The target was ribosome-binding factor A from Bacteroidota.

Target sequence: MSETIVQKKLAKLVQQELSNLISVEHAYTPGALLTIHLVRVTADLSLAKVYITVLPDGKLEAAVQALNDNAWAVRYSLAQRIRNKVRKIPELRFYADDSFIEADRINQLIDGLDIPPPSPEDDDADPV

Starting antibody Fv, numbered sequentially along each chain: VH: QVQLQESGPGLVKPSQTLSLTCTVSGGSISSRDYDWSWIRQPPGKGLEWIGVINYFELTLYSPSLKSRVSISWDTSKNQFSLKLSSVTPADTAVYYCARLTDDDYPLFIDYWGQGTMVTVSS VL: QSALTQPPSVSGTPGQSVTISCAGANNNIGWANYVSWYQQLPGTAPKLMIYKVSTRPSGIPDRFSGSKSGNTASLTISGLQAEDEADYYCASFGPRPKSVFGTGTKLTVL

Backbone model:
């Protein structure tokens, strides 16, 4: 199902404001530089799926867990920033952005012939 | 001119639920621009933030009280309320309601209620 | 986990300047213009004195000023007057997950 104009506008707004919010508050992601790669919003505008990367790579799983454990507080802070632009504040769910890992895994499957690339499940060697 | 007034019982027995209401006059509680908060101050001690509710009915509570506190509102009565369960004498305090505001994100309290003393005693 | 630490008391004589510090353990003040200051006269509700670190609301005398350096905010009262004797609290209510008051400072005017 393709995204509507409203979904795309809300996703962009959420991405901009969360990026600003999280970049100045290190309590959610101590010792990591976080980047929001993509936000996708459900059709009813009730949920924003937030895909992140971090540096160093080895902290990605912990950062995703910390943000999801604190999603209610992050959502409250987001509401303060966008309150005049929306009727409803979406719930937030954070995901590891493994686009490079997934592309690499797909290349390994397509290659099926001889030489698979390294597995993305290996430690911090993954792309950012 | 906005005014906030706390109301509720001044005496609550241990193990019961403390229930307070803040009545807002001179402005609407249903505004995207304001958040509504409860604060308390035990006798002779400092201010302790309890929690907050916003236009979207999102709440945020002090970690030390989160398991026992709820804040709600009733826009038809222009009121918001505090419930604190399983009270002990340590919950004896002056309770304030307050409005949080800002036109650029950072919140600060611009209006305080007068405060109401709640004593928890058997 | 973080608290805003204030000295328990400060004192000064009329006409002098006093400064009340507010220090955050987790750099709560260093990234945000969210610090506000409240005066509480005996037996009364607190009153907003300074917000966004250094901005005075209308009606607050200019002898009250605020500043921030690193992880510390400061309230300075110049030209101290007897009526300034009160408790003073800093607070932060910004986009952080924890809203918190400082520990409070009793100002005595000698």
């Amino acid at each position: 199902m393709s995204e509507t104009i409203v979904q795309k506008k809300l996703a962009k707004l959420v991405q901009q404001e969360l990026s600003n919010l999280i970049s100045v508050e290190h309590a959610y992601t101590p010792g990591a530089l976080l980047t929001i790669h993509l936000v996708r919003v459900t059709a009813d505008l009730s949920l924003a799926k937030v895909y992140i990367t971090v540096l160093p790579d080895g902290k990605l799983e912990a950062a995703v867990q910390a943000l999801n454990d604190n999603a209610w507080a992050v959502r409250y802070s987001l509401a303060q920033r966008i309150r005049n632009k929306v009727r409803k504040i979406p719930e937030l769910r954070f995901y590891a952005d493994d686009s490079f890992i997934e592309a690499d895994r797909i290349n390994q499957l397509i290659d099926g012939l001889d030489i698979p690339p390294p597995s993305p499940e290996d430690d911090d060697a993954d792309p950012v | 001119q906005v005014q906030l007034q706390e109301s509720g019982p001044g005496l609550v027995k241990p193990s019961q639920t403390l229930s307070l209401t803040c009545t807002v006059s001179g402005g609407s509680i249903s505004s995207r621009d304001y958040d509504w908060s409860w604060i308390r101050q035990p006798p002779g001690k400092g201010l302790e933030w309890i929690g907050v509710i916003n236009y979207f009915e999102l709440t945020l509570y002090s970690p030390s009280l989160k398991s026992r506190v709820s804040i709600s509102w009733d826009t038809s009565k222009n009121q918001f309320s505090l419930k604190l369960s399983s009270v002990t004498p340590a919950d004896t305090a002056v309770y304030y309601c307050a409005r949080l505001t800002d036109d650029d994100y950072p919140l600060f309290i611009d209006y305080w209620g007068q405060g109401t003393m709640v004593t928890v005693s058997s | 986990q973080s608290a805003l630490t204030q000295p328990p008391s400060v004192s000064g004589t009329p006409g002098q300047s006093v400064t009340i510090s507010c220090a955050g353990a987790n750099n709560n003040i260093g990234w945000a213009n969210y610090v506000s200051w409240y005066q509480q006269l005996p037996g009364t509700a607190p009153k907003l004195m300074i917000y966004k670190v250094s901005t005075r609301p209308s009606g607050i005398p200019d002898r009250f000023s605020g500043s921030k350096s690193g992880n510390t905010a400061s309230l300075t009262i110049s030209g101290l007057q007897a009526e300034d004797e009160a408790d003073y609290y800093c607070a932060s209510f910004g986009p952080r997950p924890k809203s918190v008051f400082g520990t409070g400072t009793k100002l005595t005017v000698l």

Binding was never measured; all structures and outcomes here are computed predictions.

## Step 1: Asn54Gly, Gly94Asp

Heavy-chain Asn54Gly with light-chain Gly94Asp scored far below the starting design. Asn54 had rested against target Tyr76, while Gly94 had no consistent partner. The variant could not be placed reliably, so lost packing around Tyr76 is only a possible cause.

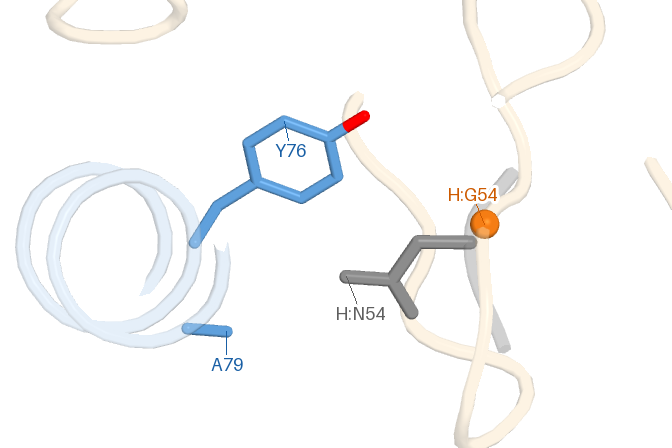
Heavy-chain Asn54Gly near target Tyr76 and Ala79, with the old side chain gray, the new orange and the target blue. The close-ups each come from a single predicted structure, whose polar contacts are dashed; the description keeps to bonds found in a majority of the models.

## Step 2: Asp102Thr, Tyr105Asn, Gly94Tyr

With heavy-chain Asp102Thr and Tyr105Asn plus light-chain Gly94Tyr, predicted affinity was higher, and this became the running best. Thr102 kept the backbone hydrogen bond to target Arg83 and added one from its side chain. Asn105 only grazed target Gln80 and Arg81, where Tyr105 had packed, and Tyr94 just reached Arg81. No single mutation can be credited.

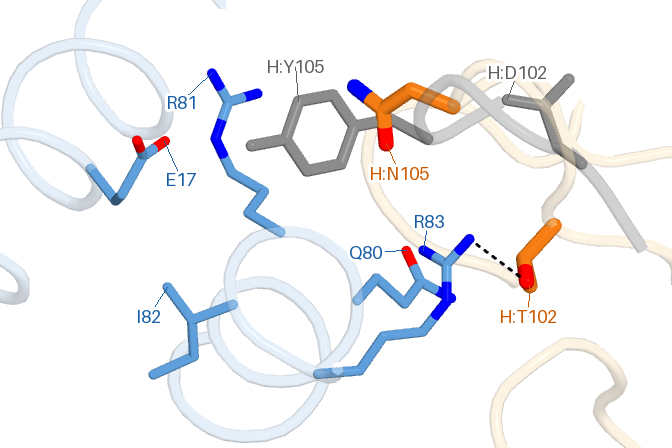
Heavy-chain Tyr105Asn and Asp102Thr near target Gln80, Arg81 and Arg83.

## Step 3: Asp35Asn, Leu58Tyr, Pro97Leu

Heavy-chain Asp35Asn and Leu58Tyr with light-chain Pro97Leu gave much lower predicted affinity. The original residues all touched target Tyr76, Asp35 through a hydrogen bond. No dependable pose emerged, but the larger side chains may have crowded that ring.

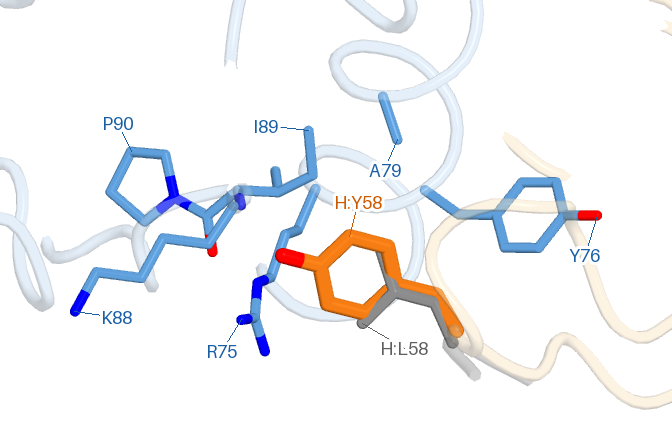
Heavy-chain Leu58Tyr, overlaid on the earlier pose, near target Arg75, Tyr76 and Ile89.

## Step 4: Val52Phe, Phe56Tyr, Tyr94Glu

Heavy-chain Val52Phe and Phe56Tyr plus light-chain Tyr94Glu scored far below the running best. Val52 had packed against target Tyr76, and Phe56 against the target loop from Arg83 to Ile89. Phe52 may have been too bulky, though the new pose was too uncertain to tell.

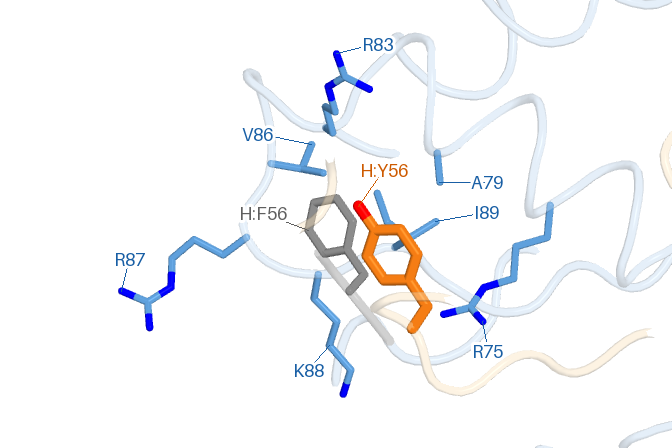
Heavy-chain Phe56Tyr beside target Arg83, Arg87, Lys88 and Ile89.

## Step 5: Asp33Ser, Ile53Glu, Leu58Arg

After heavy-chain Asp33Ser, Ile53Glu and Leu58Arg, predicted affinity was much lower. Asp33 and Ile53 had made only glancing contacts, whereas Leu58 lay against target Arg75, Tyr76 and Ile89. A positive charge there could repel Arg75, but there was no reliable pose to check.

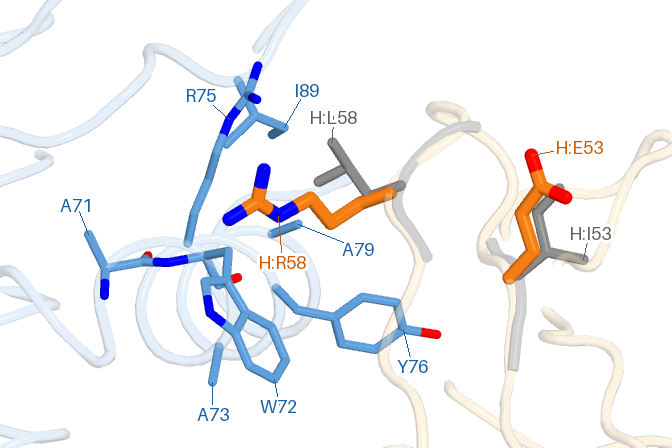
Heavy-chain Leu58Arg and Ile53Glu, overlaid on the earlier pose, near target Arg75 and Tyr76.

## Step 6: Thr102Asp, Pro106Tyr, Leu107Phe

Heavy-chain Thr102Asp, Pro106Tyr and Leu107Phe scored above the running best and were carried forward. The restored Asp102 formed a salt bridge with target Arg83. Phe107 kept leucine's contact with target Gln80 and also reached Arg83, while heavy-chain Asp33 gained a backbone hydrogen bond to that arginine. Position 106 still lacked a stable contact. Enclosing Arg83 with an acid and an aromatic ring plausibly helped.

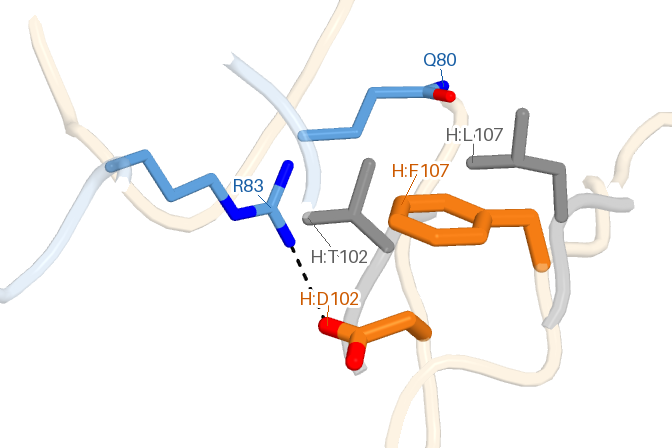
Heavy-chain Leu107Phe and Thr102Asp beside target Gln80 and Arg83.

## Step 7: Asp33Glu, Asp35Gly

Pairing heavy-chain Asp33Glu with Asp35Gly left predicted affinity far lower. Asp33 had hydrogen-bonded to target Arg83 and Asn84, and Asp35 had bonded to target Tyr76 and formed a salt bridge with Arg83. The variant's placement was uncertain, but glycine cannot replace those carboxylate interactions.

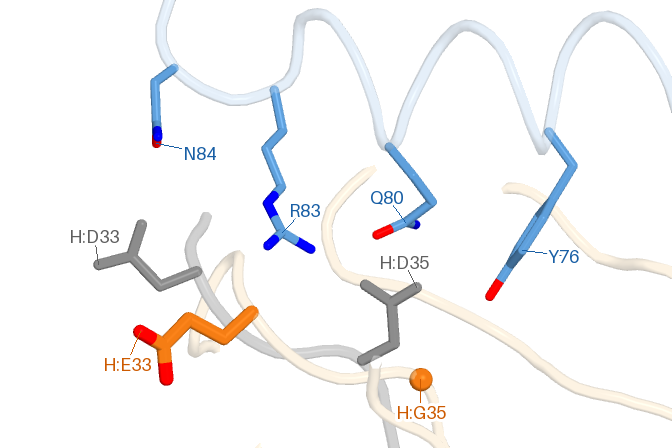
Heavy-chain Asp33Glu and Asp35Gly near target Tyr76, Arg83 and Asn84.

## Step 8: Arg96Gly, Lys98Leu

Light-chain Arg96Gly and Lys98Leu gave higher predicted affinity and a new running best. Arg96's salt bridge to target Glu25 disappeared, and Leu98 only brushed that glutamate. In exchange, light-chain Gly96 and Phe93 both made backbone hydrogen bonds to target Gln80, suggesting that the loop had settled into a better fit.

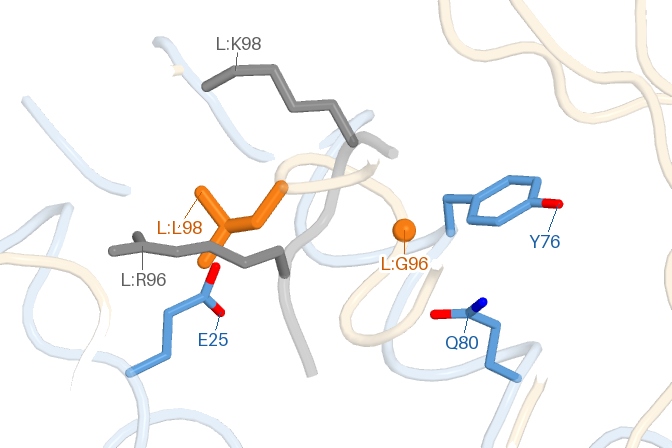
Light-chain Arg96Gly and Lys98Leu near target Glu25 and Gln80, with the old binder overlaid on the new pose.

## Step 9: Phe107Tyr, Tyr94Phe

Heavy-chain Phe107Tyr with light-chain Tyr94Phe scored below the running best. Tyr94 had by now packed against target Gln80 and Arg81 and hydrogen-bonded to Arg81; Phe94 merely grazed target Glu25. Tyr107 added hydrogen bonds to target Gln80 and Arg83, but heavy-chain Asp33 and Asp35 lost their bonds to Arg83, and light-chain Phe93 its bond to Gln80. The losses apparently outweighed the gains.

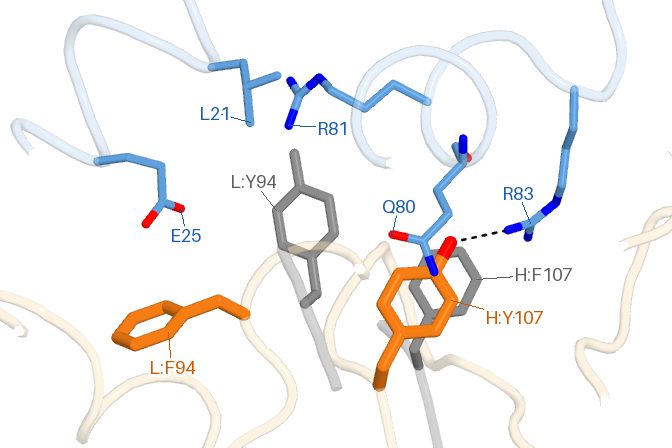
Light-chain Tyr94Phe and heavy-chain Phe107Tyr near target Glu25, Gln80, Arg81 and Arg83.

## Step 10: Thr101Gln, Gly96Leu

For heavy-chain Thr101Gln plus light-chain Gly96Leu, predicted affinity was lower. Position 101 lost a faint contact with target Arg83. Leu96 packed against target Tyr76 and Gln80, but the light-chain backbone bonds to Gln80 vanished, perhaps because the side chain held the loop away.

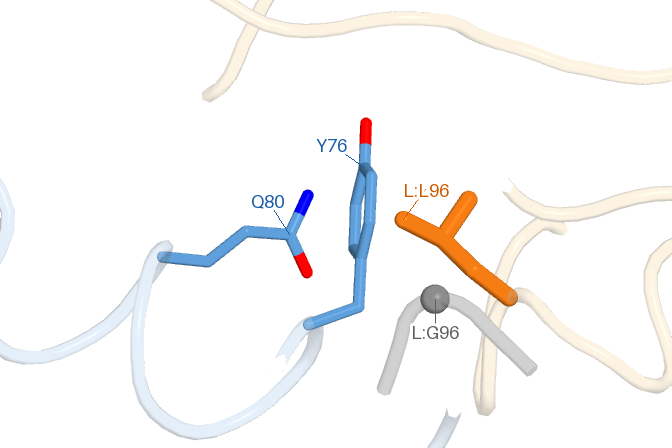
Light-chain Gly96Leu beside target Tyr76 and Gln80.

## Step 11: Phe56Met, Gly96Ser

Heavy-chain Phe56Met and light-chain Gly96Ser scored far below the running best. Met56 kept contact with target Lys88 and Ile89 but not Arg83, and the light-chain backbone again let go of target Gln80. Even serine may not suit position 96, although losing the ring at 56 could also explain the drop.

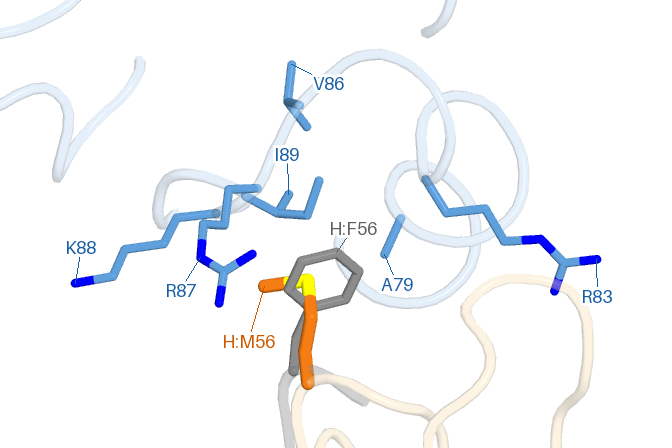
Heavy-chain Phe56Met near target Arg83, Lys88 and Ile89.

## Step 12: Asn54Val, Leu60Val, Pro97Tyr

With heavy-chain Asn54Val and Leu60Val plus light-chain Pro97Tyr, predicted affinity was much lower. Together, the original residues had covered Trp72, Ala73 and Tyr76 on a target helix. The new shapes may have fitted it poorly, but no trustworthy pose was available.

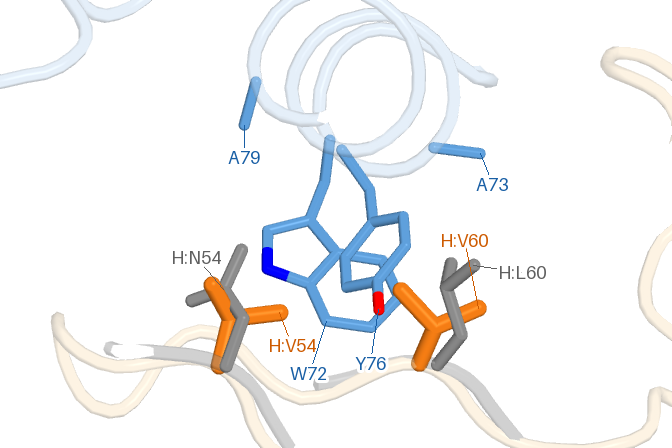
Heavy-chain Leu60Val and Asn54Val, overlaid on the earlier pose, near target Trp72, Ala73 and Tyr76.

## Step 13: Leu58Phe, Tyr94Ile

Heavy-chain Leu58Phe with light-chain Tyr94Ile scored below the running best. Phe58 kept leucine's partners and added target Trp72 and Ala79. Ile94, however, left target Gln80 and Arg81 for Glu25, and light-chain Phe93 lost its Gln80 bond. Broader packing at 58 did not seem to compensate.

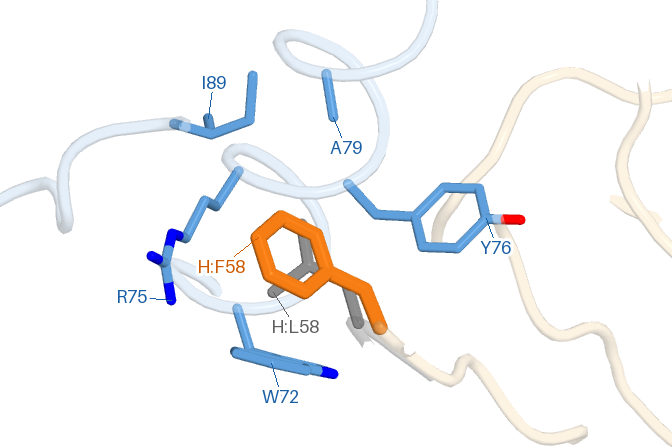
Heavy-chain Leu58Phe among target Trp72, Arg75, Tyr76, Ala79 and Ile89.

## Step 14: Phe56Tyr, Thr59Phe, Leu60Met

Heavy-chain Phe56Tyr, Thr59Phe and Leu60Met gave far lower predicted affinity. Tyr56 hydrogen-bonded to the target backbone at Arg83 and Val86, and Phe59 engaged target Trp72 as Met60 left it. Heavy-chain Arg32 lost its bond to the Arg83 backbone, and the light-chain backbone its bonds to target Gln80. These mixed changes do not readily explain so large a drop.

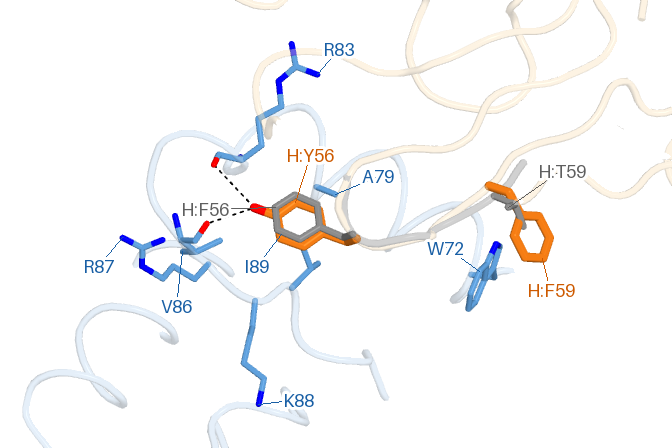
Heavy-chain Phe56Tyr and Thr59Phe near target Trp72, Arg83 and Val86.

## Step 15: Asp35Tyr, Thr59Asp, Asp102Ser

Heavy-chain Asp35Tyr, Thr59Asp and Asp102Ser scored far below the running best. Thr59 had only skimmed target Trp72, so removing both salt bridges to target Arg83 is a likelier cause, though the variant had no reliable pose.

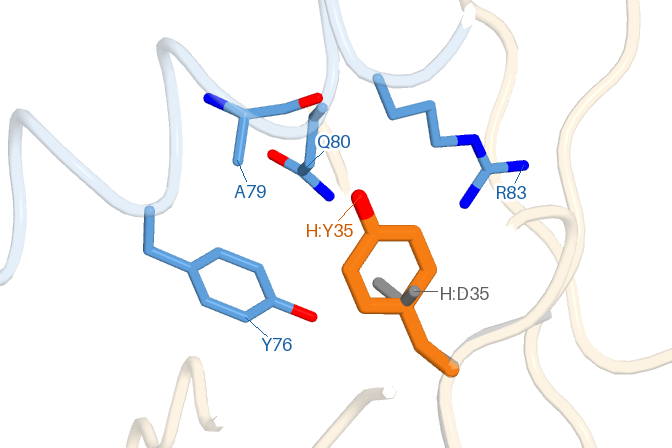
Heavy-chain Asp35Tyr, overlaid on the earlier pose, near target Tyr76, Gln80 and Arg83.

## The resulting design

The best design combined steps 2, 6 and 8, with far higher predicted affinity than the start. It carried heavy-chain Tyr105Asn, Pro106Tyr and Leu107Phe, and light-chain Gly94Tyr, Arg96Gly and Lys98Leu.

Final sequence: VH: QVQLQESGPGLVKPSQTLSLTCTVSGGSISSRDYDWSWIRQPPGKGLEWIGVINYFELTLYSPSLKSRVSISWDTSKNQFSLKLSSVTPADTAVYYCARLTDDDNYFFIDYWGQGTMVTVSS VL: QSALTQPPSVSGTPGQSVTISCAGANNNIGWANYVSWYQQLPGTAPKLMIYKVSTRPSGIPDRFSGSKSGNTASLTISGLQAEDEADYYCASFYPGPLSVFGTGTKLTVL

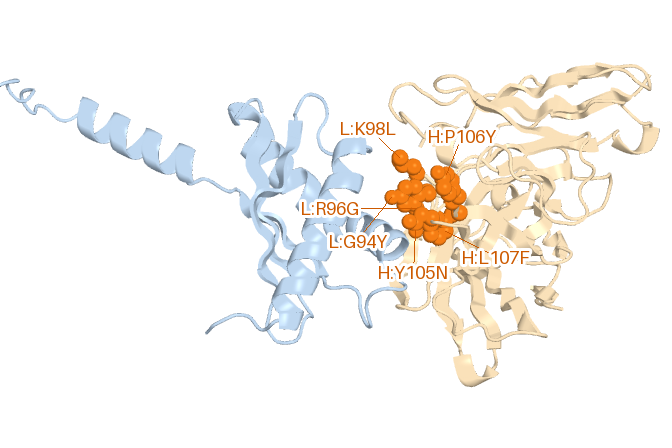
The final complex, with the target pale blue, the binder pale orange and the mutated side chains as orange spheres.

The predictions favored surrounding target Arg83 with acids and aromatic rings: heavy-chain Asp35, Asp102, Phe56 and Phe107, supported by hydrogen bonds from Arg32 and Asp33. Around target Tyr76, they favored keeping the moderately sized heavy-chain Val52, Asn54, Leu58 and Leu60. At target Gln80 and Arg81, they favored light-chain Tyr94, offering both a ring and a hydroxyl, and Gly96, in a loop whose backbone could reach Gln80.

Because mutations always came in groups, the cautions are tentative: avoid removing the acid at heavy-chain 35, adding bulk or charge around target Tyr76, or trading the light-chain bonds to target Gln80 for extra contacts elsewhere.